# Tuning an antibody against a KaiB domain

The antibody in this design covers a largely hydrophobic surface on a KaiB domain-containing protein from Alphaproteobacteria. The patch takes in a strand, the loops around it and the edges of nearby helices, with small polar residues to one side.

Target: MSGTPRLRLFVTADSPGSLAARRNLETIMEAIGIGMGEVEIVDVLKNPAAALEADVIVTPALEIVRNDRRLLIAGRLDDMDAVRARLE

Starting antibody Fv: VH: QVQLVQSGAEVKKPGSSVKVSCKASGGIFRRYIISWVRQAPGQGLEWMGGIIPIYNMANYAQKFQGRVTITADESTSTAYMELSSLRSEDTAVYYCARDEFDGNAFDFWGQGTLVTVSS VL: DIVMTQSPDSLAVSLGERATINCKSSQSLDELIIVQNFLAWYQQKPGQPPKLLIYWASIRASGVPDRFSGSGSGTDFTLTISSLQAEDVAVYYCQQLSYRPYTFGQGTKVEIK

Predicted starting complex, target first:
Amino acid sequence: MSGTPRLRLFVTADSPGSLAARRNLETIMEAIGIGMGEVEIVDVLKNPAAALEADVIVTPALEIVRNDRRLLIAGRLDDMDAVRARLE
Amino acid sequence: QVQLVQSGAEVKKPGSSVKVSCKASGGIFRRYIISWVRQAPGQGLEWMGGIIPIYNMANYAQKFQGRVTITADESTSTAYMELSSLRSEDTAVYYCARDEFDGNAFDFWGQGTLVTVSS
Amino acid sequence: DIVMTQSPDSLAVSLGERATINCKSSQSLDELIIVQNFLAWYQQKPGQPPKLLIYWASIRASGVPDRFSGSGSGTDFTLTISSLQAEDVAVYYCQQLSYRPYTFGQGTKVEIK
Repeated sequence: MSGTPRLRLFVTADSPGSLAARRNLETIMEAIGIGMGEVEIVDVLKNPAAALEADVIVTPALEIVRNDRRLLIAGRLDDMDAVRARLE
Repeated sequence: QVQLVQSGAEVKKPGSSVKVSCKASGGIFRRYIISWVRQAPGQGLEWMGGIIPIYNMANYAQKFQGRVTITADESTSTAYMELSSLRSEDTAVYYCARDEFDGNAFDFWGQGTLVTVSS
Repeated sequence: DIVMTQSPDSLAVSLGERATINCKSSQSLDELIIVQNFLAWYQQKPGQPPKLLIYWASIRASGVPDRFSGSGSGTDFTLTISSLQAEDVAVYYCQQLSYRPYTFGQGTKVEIK
């Protein structure tokens, strides 16, 4: 569907920051009515090639691709309103 | 607990090279990002560059581009910094420091290695 | 390169009084990061390596006393020591980690008045 974002969450294993970002993203996705099944979780320790290709040098990071535009949001996603605005 | 142990002090002549080692213990080296920071006597801190071992990727401050080489050996959990074409203004304490992907700050530092460049 | 400018260069504060150190970046640190400022504060005593105090502008590192706090965003950041102790005499540095090279401020020397 045109305009639907492709979402990847880059994490480092079960680090506290990565777990926090996942929880916050779950809350955001629930609020906008989209399931977490639409989010690919990429562990940089298991797939360093994918993380390097995406230019990820800090985790957690949420990649949003929409209409051939790419945005990378680093951090725990604590400002949920700001993150939600980018997903809607 | 994480510890970074550096090689000992060195006295060098101008025009030569120095290679400082930084051996990590107490953690998972694959998670580390190792940076090198120097401090000339009585001066502030200067980031020289760093390496992300799982990417096999080093990055350098432009000031040092062409003179510094940073490497890592996962099998020994050791990072190295080599500075060539030494000048008297390269006299400094050289630190290695650790960051992690999920930290983005230098939370552990080596003890420092004094490199003295004199004729 | 992002220039980090600390003020003041030196600061004399009476025991138990508040010490405030400012750090200003030459460009915003949160343009890459919507919700995080990659700004750290370090304490360095003579003959020792730096010690991390604050990361992500405001998060206290493990083992750091709660009299140390960080605040700010964008270009303007502050380290506050709410009640200066004798052991807090040191040089303090800010560092940005948003854009390579990861530049430091020039340092602020804190002394007992």

All structures and binding outcomes here are computed, not measured. Antibody residues are marked HC (heavy chain) or LC (light chain) and numbered sequentially along each chain; unmarked residues belong to the target. Each step modifies the current lead, the best design so far.

## Step 1: HC F101I + LC L32Y + LC Q36Y

Problem: What happens when CDR-H3 loses a ring and CDR-L1 gains two?

Solution: Predicted affinity falls sharply. HC F101 had rested against V44, I57 and T59, LC Q36 against G75, and LC L32 near L72. The variant cannot be placed reliably, so the cause is unclear.

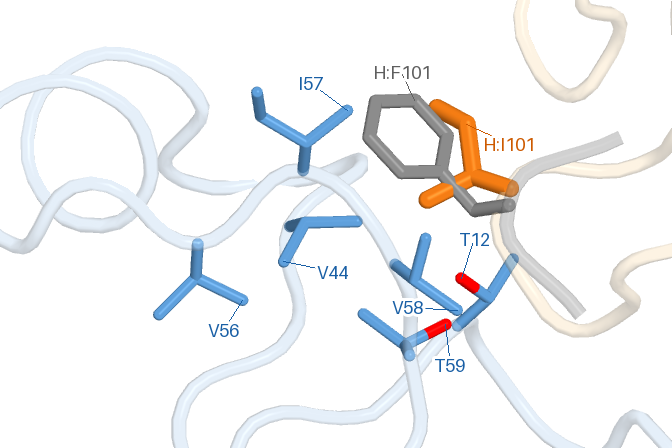
HC F101I near V44, I57 and T59, with the old side chain gray, the new one orange and the target blue. Here and below, any dashes link polar atoms that lie close in one sampled model; only those that persist from model to model count as bonds in the text.

## Step 2: HC Y55L + LC F38M

Problem: Can flexible hydrophobic side chains replace two aromatics?

Solution: The predicted loss is large. In CDR-H2, HC Y55 touches P48, A51, L52 and V56 and hydrogen-bonds to the V56 backbone; leucine keeps only P48. LC M38 holds V58 but releases A74. Thinner packing in this setting is a plausible cause.

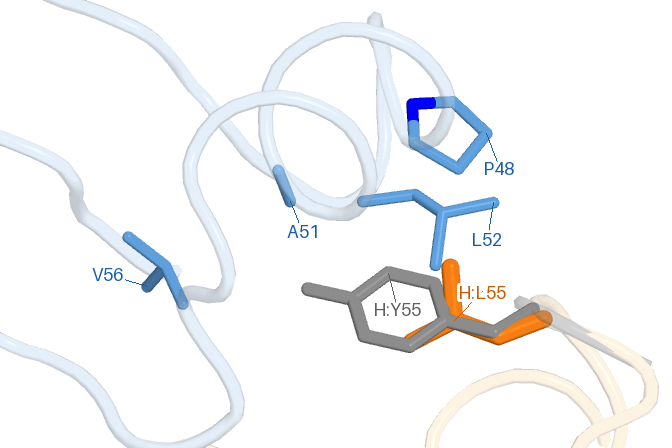
HC Y55L beside P48, A51, L52 and V56.

## Step 3: HC I54L + HC Y55L

Problem: How do two adjacent leucines fare in CDR-H2?

Solution: The modelled interface deteriorates. HC L54 preserves the contacts with L45 and P48, but HC L55 again reaches only P48, and HC D102 loses its packing against S15.

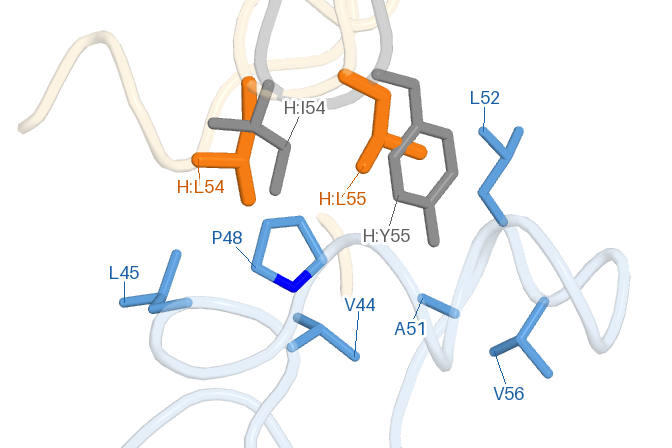
HC I54L + HC Y55L near L45, P48 and L52.

## Step 4: HC Y55F + HC D102L + LC Y102L

Problem: What follows from removing three polar groups?

Solution: Predicted affinity drops steeply, and no dependable pose emerges. Leucine cannot reproduce the hydrogen bonds from HC D102 to S15, G17 and S18, which may matter. The hydroxyl of HC Y55 and the ring of LC Y102, which grazed I57, disappear too.

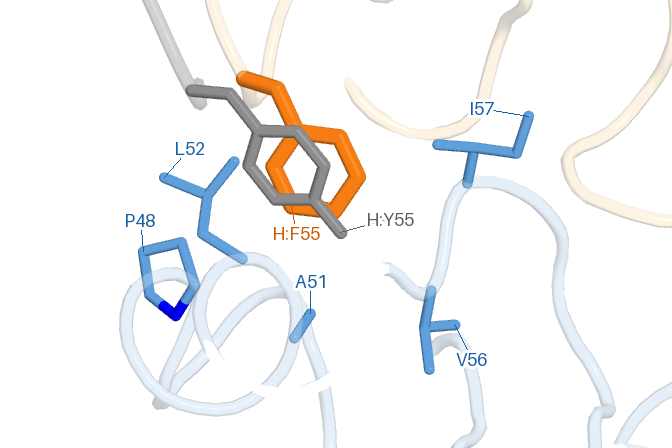
HC Y55F beside P48, L52 and V56.

## Step 5: HC Y55L + LC L97R

Problem: How does a CDR-H2 leucine combine with a CDR-L3 arginine?

Solution: The result is a large predicted loss. HC Y55 gives up its ring, while LC L97 had no stable contact to lose. With the binding mode uncertain, the two effects cannot be separated.

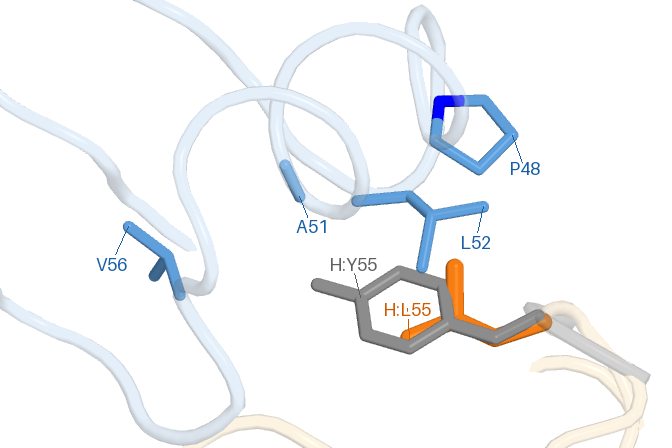
HC Y55L near P48, A51 and V56.

## Step 6: HC D102S + LC I33L

Problem: Can serine stand in for aspartate, alongside a CDR-L1 isomer swap?

Solution: Predicted affinity falls. Short, neutral HC S102 only brushes T12, S15 and T59, without the aspartate's hydrogen bonds. LC residue 33 shifts from A74 to L71 and R86.

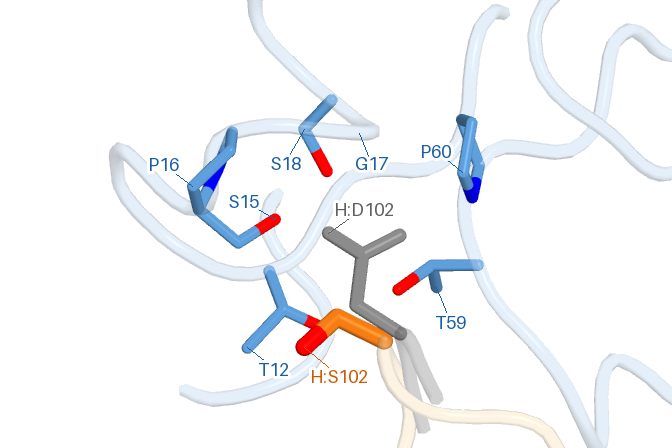
HC D102S near S15, G17 and S18.

## Step 7: HC I33F + LC I33V + LC F38Y

Problem: What does resizing three side chains in CDR-H1 and CDR-L1 do?

Solution: It brings a predicted loss. HC F33 stays marginal at I57, while LC V33 and LC Y38 both lose their hold on A74. The hydrogen bond from HC R30 to the L45 backbone also goes, as does the contact between HC I52 and I57.

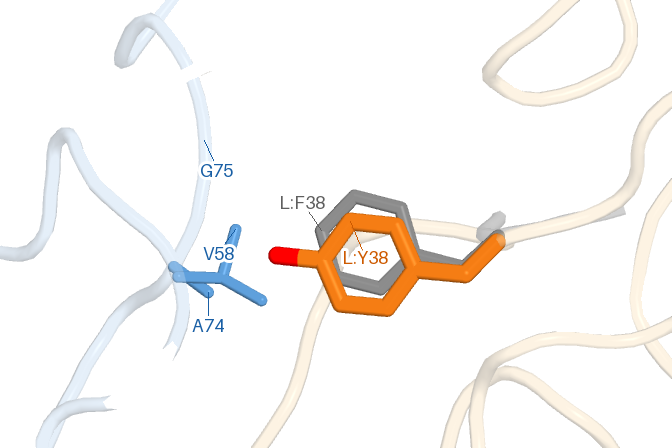
LC F38Y beside V58, A74 and G75.

## Step 8: HC Y55F + HC F101L

Problem: Can two heavy-chain aromatics be pared down?

Solution: The modelled interface worsens. HC F55 still covers P48, A51 and L52 but cannot hydrogen-bond to V56. HC L101 keeps the backbone bond to T59 yet loses the packing against V44, I57 and T59, suggesting that a ring fills this space better.

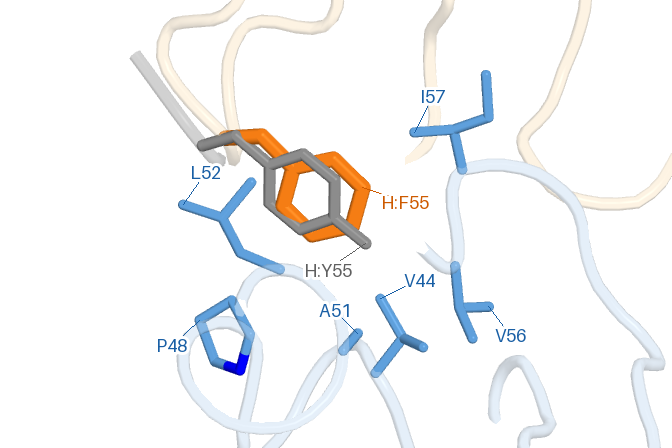
HC Y55F near P48, L52 and I57.

## Step 9: HC D102R + HC N104D

Problem: How does CDR-H3 respond to rearranged charges?

Solution: Predicted affinity falls a long way, with no trustworthy pose. Arginine replaces a hydrogen-bond acceptor near S15 and G17 with a bulky donor, and HC D104 puts charge where asparagine touched hydrophobic V58. Either could be costly.

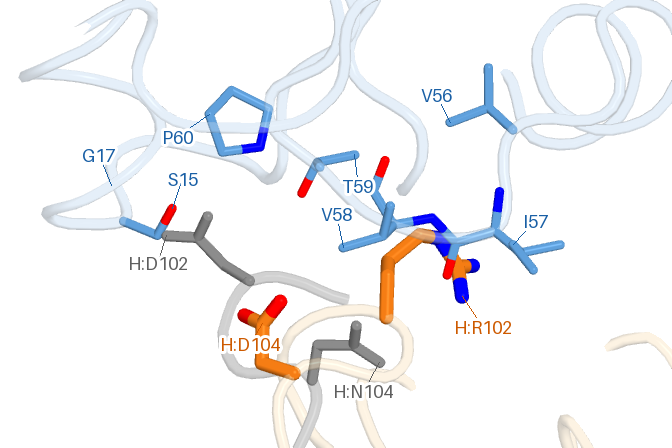
HC D102R + HC N104D laid onto the earlier design's pose, near S15, G17 and V58.

## Step 10: HC M57K + LC L32E + LC F38M

Problem: What do two new charges and a methionine bring?

Solution: Predicted affinity rises, and this becomes the current lead. The immediate contacts do not explain why. HC K57 lies loosely by L52 and D55, LC E32 by L71 and R86, and LC M38 by V58. Each new charge is near an opposite one, so electrostatics may help.

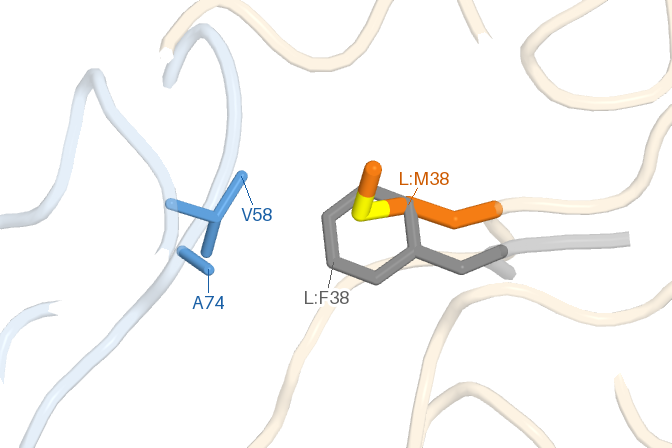
LC F38M beside V58 and A74.

## Step 11: HC I52L + HC N104D + LC I33F

Problem: How does the new lead take an isomer, an acid and a ring?

Solution: The modelled interface deteriorates badly, leaving the pose unresolved. HC I52 had contacted I57, and LC I33 had contacted L71 and L72, so both fits may be disturbed. HC N104 had no lasting contact in this lead.

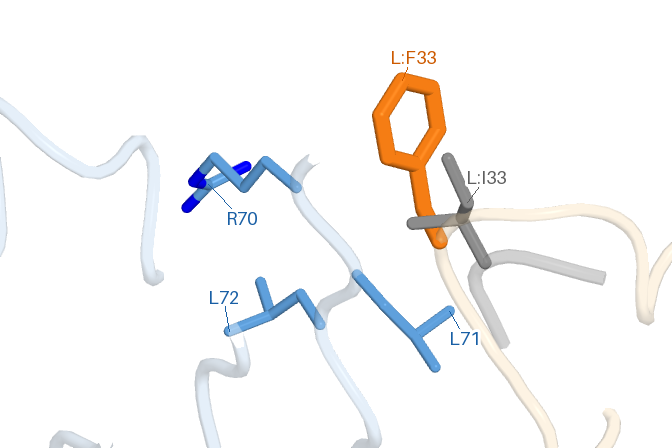
LC I33F near R70, L71 and L72.

## Step 12: HC I54L + HC Y55L + LC P101L

Problem: How does the leucine pair fare on this lead, with a third leucine in CDR-L3?

Solution: There is a predicted gain, and all three substitutions carry forward. HC L54 keeps L45 and P48. HC L55 loses V56 but, unlike in step 3, retains A51 and L52 as well as P48. HC D102 adds hydrogen bonds to S18 and T59. LC L101 makes no consistent contact, so the reversal may reflect an indirect effect of it, the step 10 substitutions, or both.

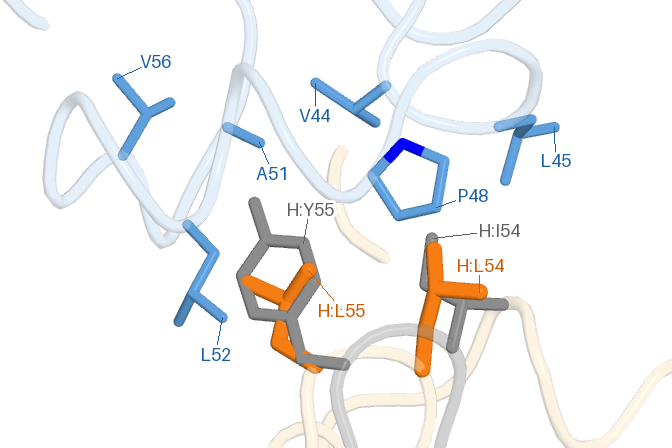
HC I54L + HC Y55L beside L45, P48, A51 and L52.

## Step 13: LC Q36K + LC R100L

Problem: What if a positive charge moves from CDR-L3 to CDR-L1?

Solution: A large predicted loss follows. LC K36 forms a salt bridge with D79, but surrenders packing against I73, L77 and D79 and hydrogen bonds to the backbone of A74, D78 and D79. LC L100 still touches I57 but cannot pair with D55. One new salt bridge apparently cannot repay all that.

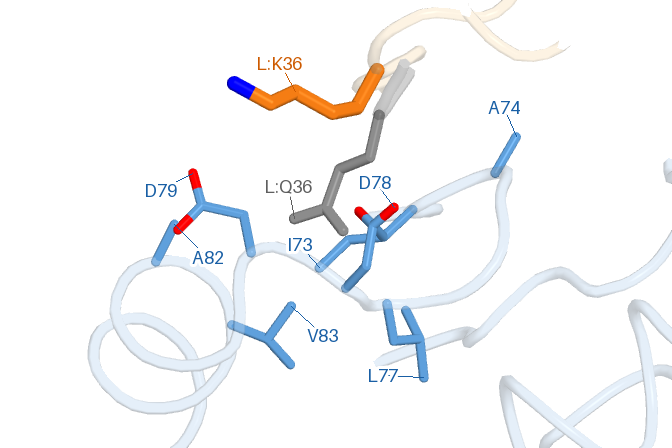
LC Q36K near A74, L77 and D79.

## Step 14: HC L54V + HC D102Y + LC M38F

Problem: What comes of a smaller CDR-H2 residue and two added rings?

Solution: Predicted affinity declines. HC Y102 leaves the polar site for V44, V58 and T59, while HC F101 moves from V44 and I57 toward S15 and P16. The loop seems to trade two good matches for poorer ones. HC V54 also loses L45, whereas LC F38 keeps methionine's contacts.

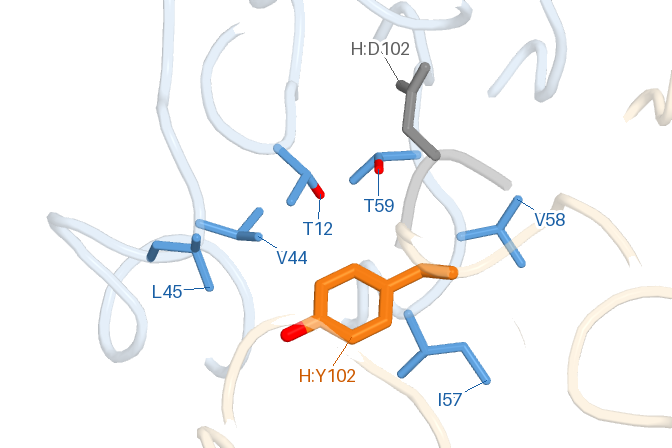
HC D102Y near V44, V58 and T59, with the old binder laid onto the new pose.

## Step 15: HC G103K + LC L97R

Problem: What does a positive charge in each CDR3 do?

Solution: The modelled interface improves, giving a new current lead. LC R97 keeps the contact with V58 and adds a hydrogen bond to the I57 backbone, while LC Y99 gains A74, though HC F101 loses its backbone bond to T59. HC K103 has no steady partner. Arginine's long stem and polar tip may suit this spot, but step 5 suggests that context matters.

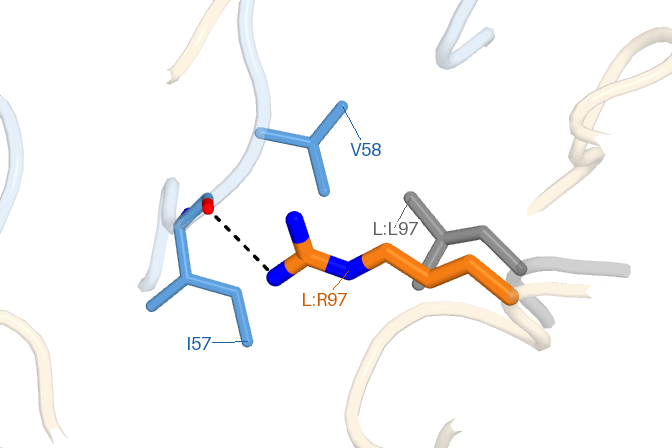
LC L97R beside I57 and V58.

## Step 16: HC R30T + HC F101M + HC D102E

Problem: How does a longer acid fare alongside threonine and methionine?

Solution: Predicted affinity goes down. HC E102 preserves the polar network and adds a hydrogen bond to S15. However, HC T30 loses the bond to L45, and HC M101 merely skims T12, V44 and T59. Those losses are the likelier cause.

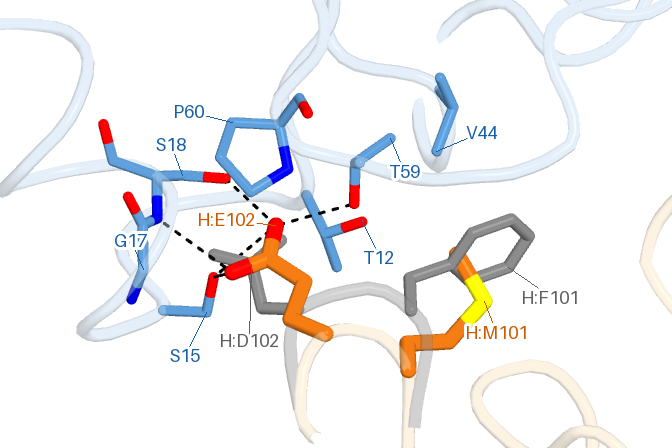
HC F101M + HC D102E near S15, S18, V44 and T59.

## Step 17: HC D102V + LC E31I

Problem: Can branched hydrophobic residues replace two acids?

Solution: The predicted loss is severe. HC V102 touches only S15, forfeiting the hydrogen bonds to G17, S18 and T59. LC I31 stays peripheral near L71 and R86, offering little in return.

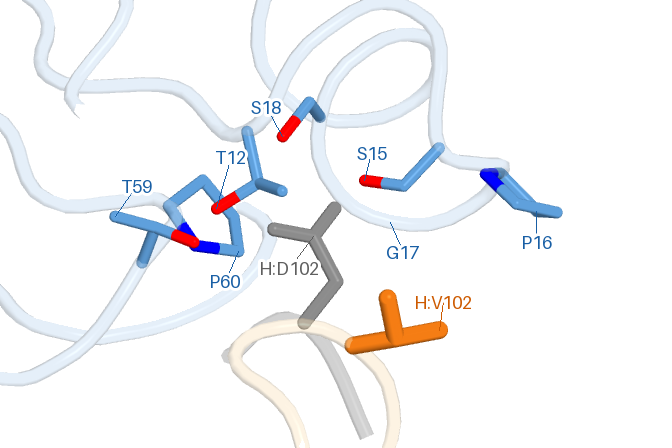
HC D102V near S15, G17, S18 and T59.

## The resulting design

The step 15 lead is the best overall, with a confidently modelled interface and a large predicted gain over the start. It carries HC I54L + HC Y55L + HC M57K + HC G103K and LC L32E + LC F38M + LC L97R + LC P101L.

Final sequence: VH: QVQLVQSGAEVKKPGSSVKVSCKASGGIFRRYIISWVRQAPGQGLEWMGGIIPLLNKANYAQKFQGRVTITADESTSTAYMELSSLRSEDTAVYYCARDEFDKNAFDFWGQGTLVTVSS VL: DIVMTQSPDSLAVSLGERATINCKSSQSLDEEIIVQNMLAWYQQKPGQPPKLLIYWASIRASGVPDRFSGSGSGTDFTLTISSLQAEDVAVYYCQQRSYRLYTFGQGTKVEIK

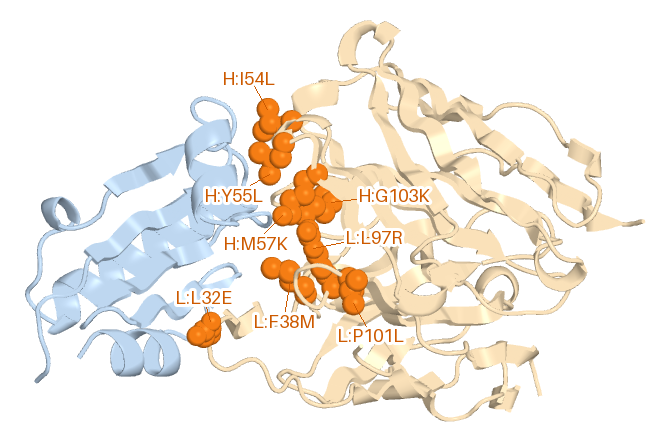
The final complex, with the target pale blue, the binder pale orange and side chains that differ from the start as orange spheres.

## What this target wants

Substitutions always came in groups, so preferences at single positions are inferences. In CDR-H3, the predictions favor an aromatic ring at HC 101 against V44, I57 and T59, and an acid at HC 102 bonding to G17, S18 and T59. Aspartate serves there, and glutamate keeps those bonds.

Hydrophobic side chains at HC 52, 54 and 55 cover I57, L45, P48 and L52, with leucine at HC 55 favored only in the later setting. Positive charges at HC 57 and LC 100 pair with D55, while arginines at HC 30 and LC 97 reach the target's backbone.

In CDR-L1, LC E32, LC I34 and LC Q36 form backbone hydrogen bonds with L72 and A74, and LC M38 joins LC Y99 of CDR-L3 over V58 and A74.

The predictions argue against hydrophobic, positive or very short residues at HC 102, non-aromatic ones at HC 101, and aspartate at HC 104. They also disfavor giving up the backbone bonds of LC Q36 and the charge of LC R100 for a single new salt bridge.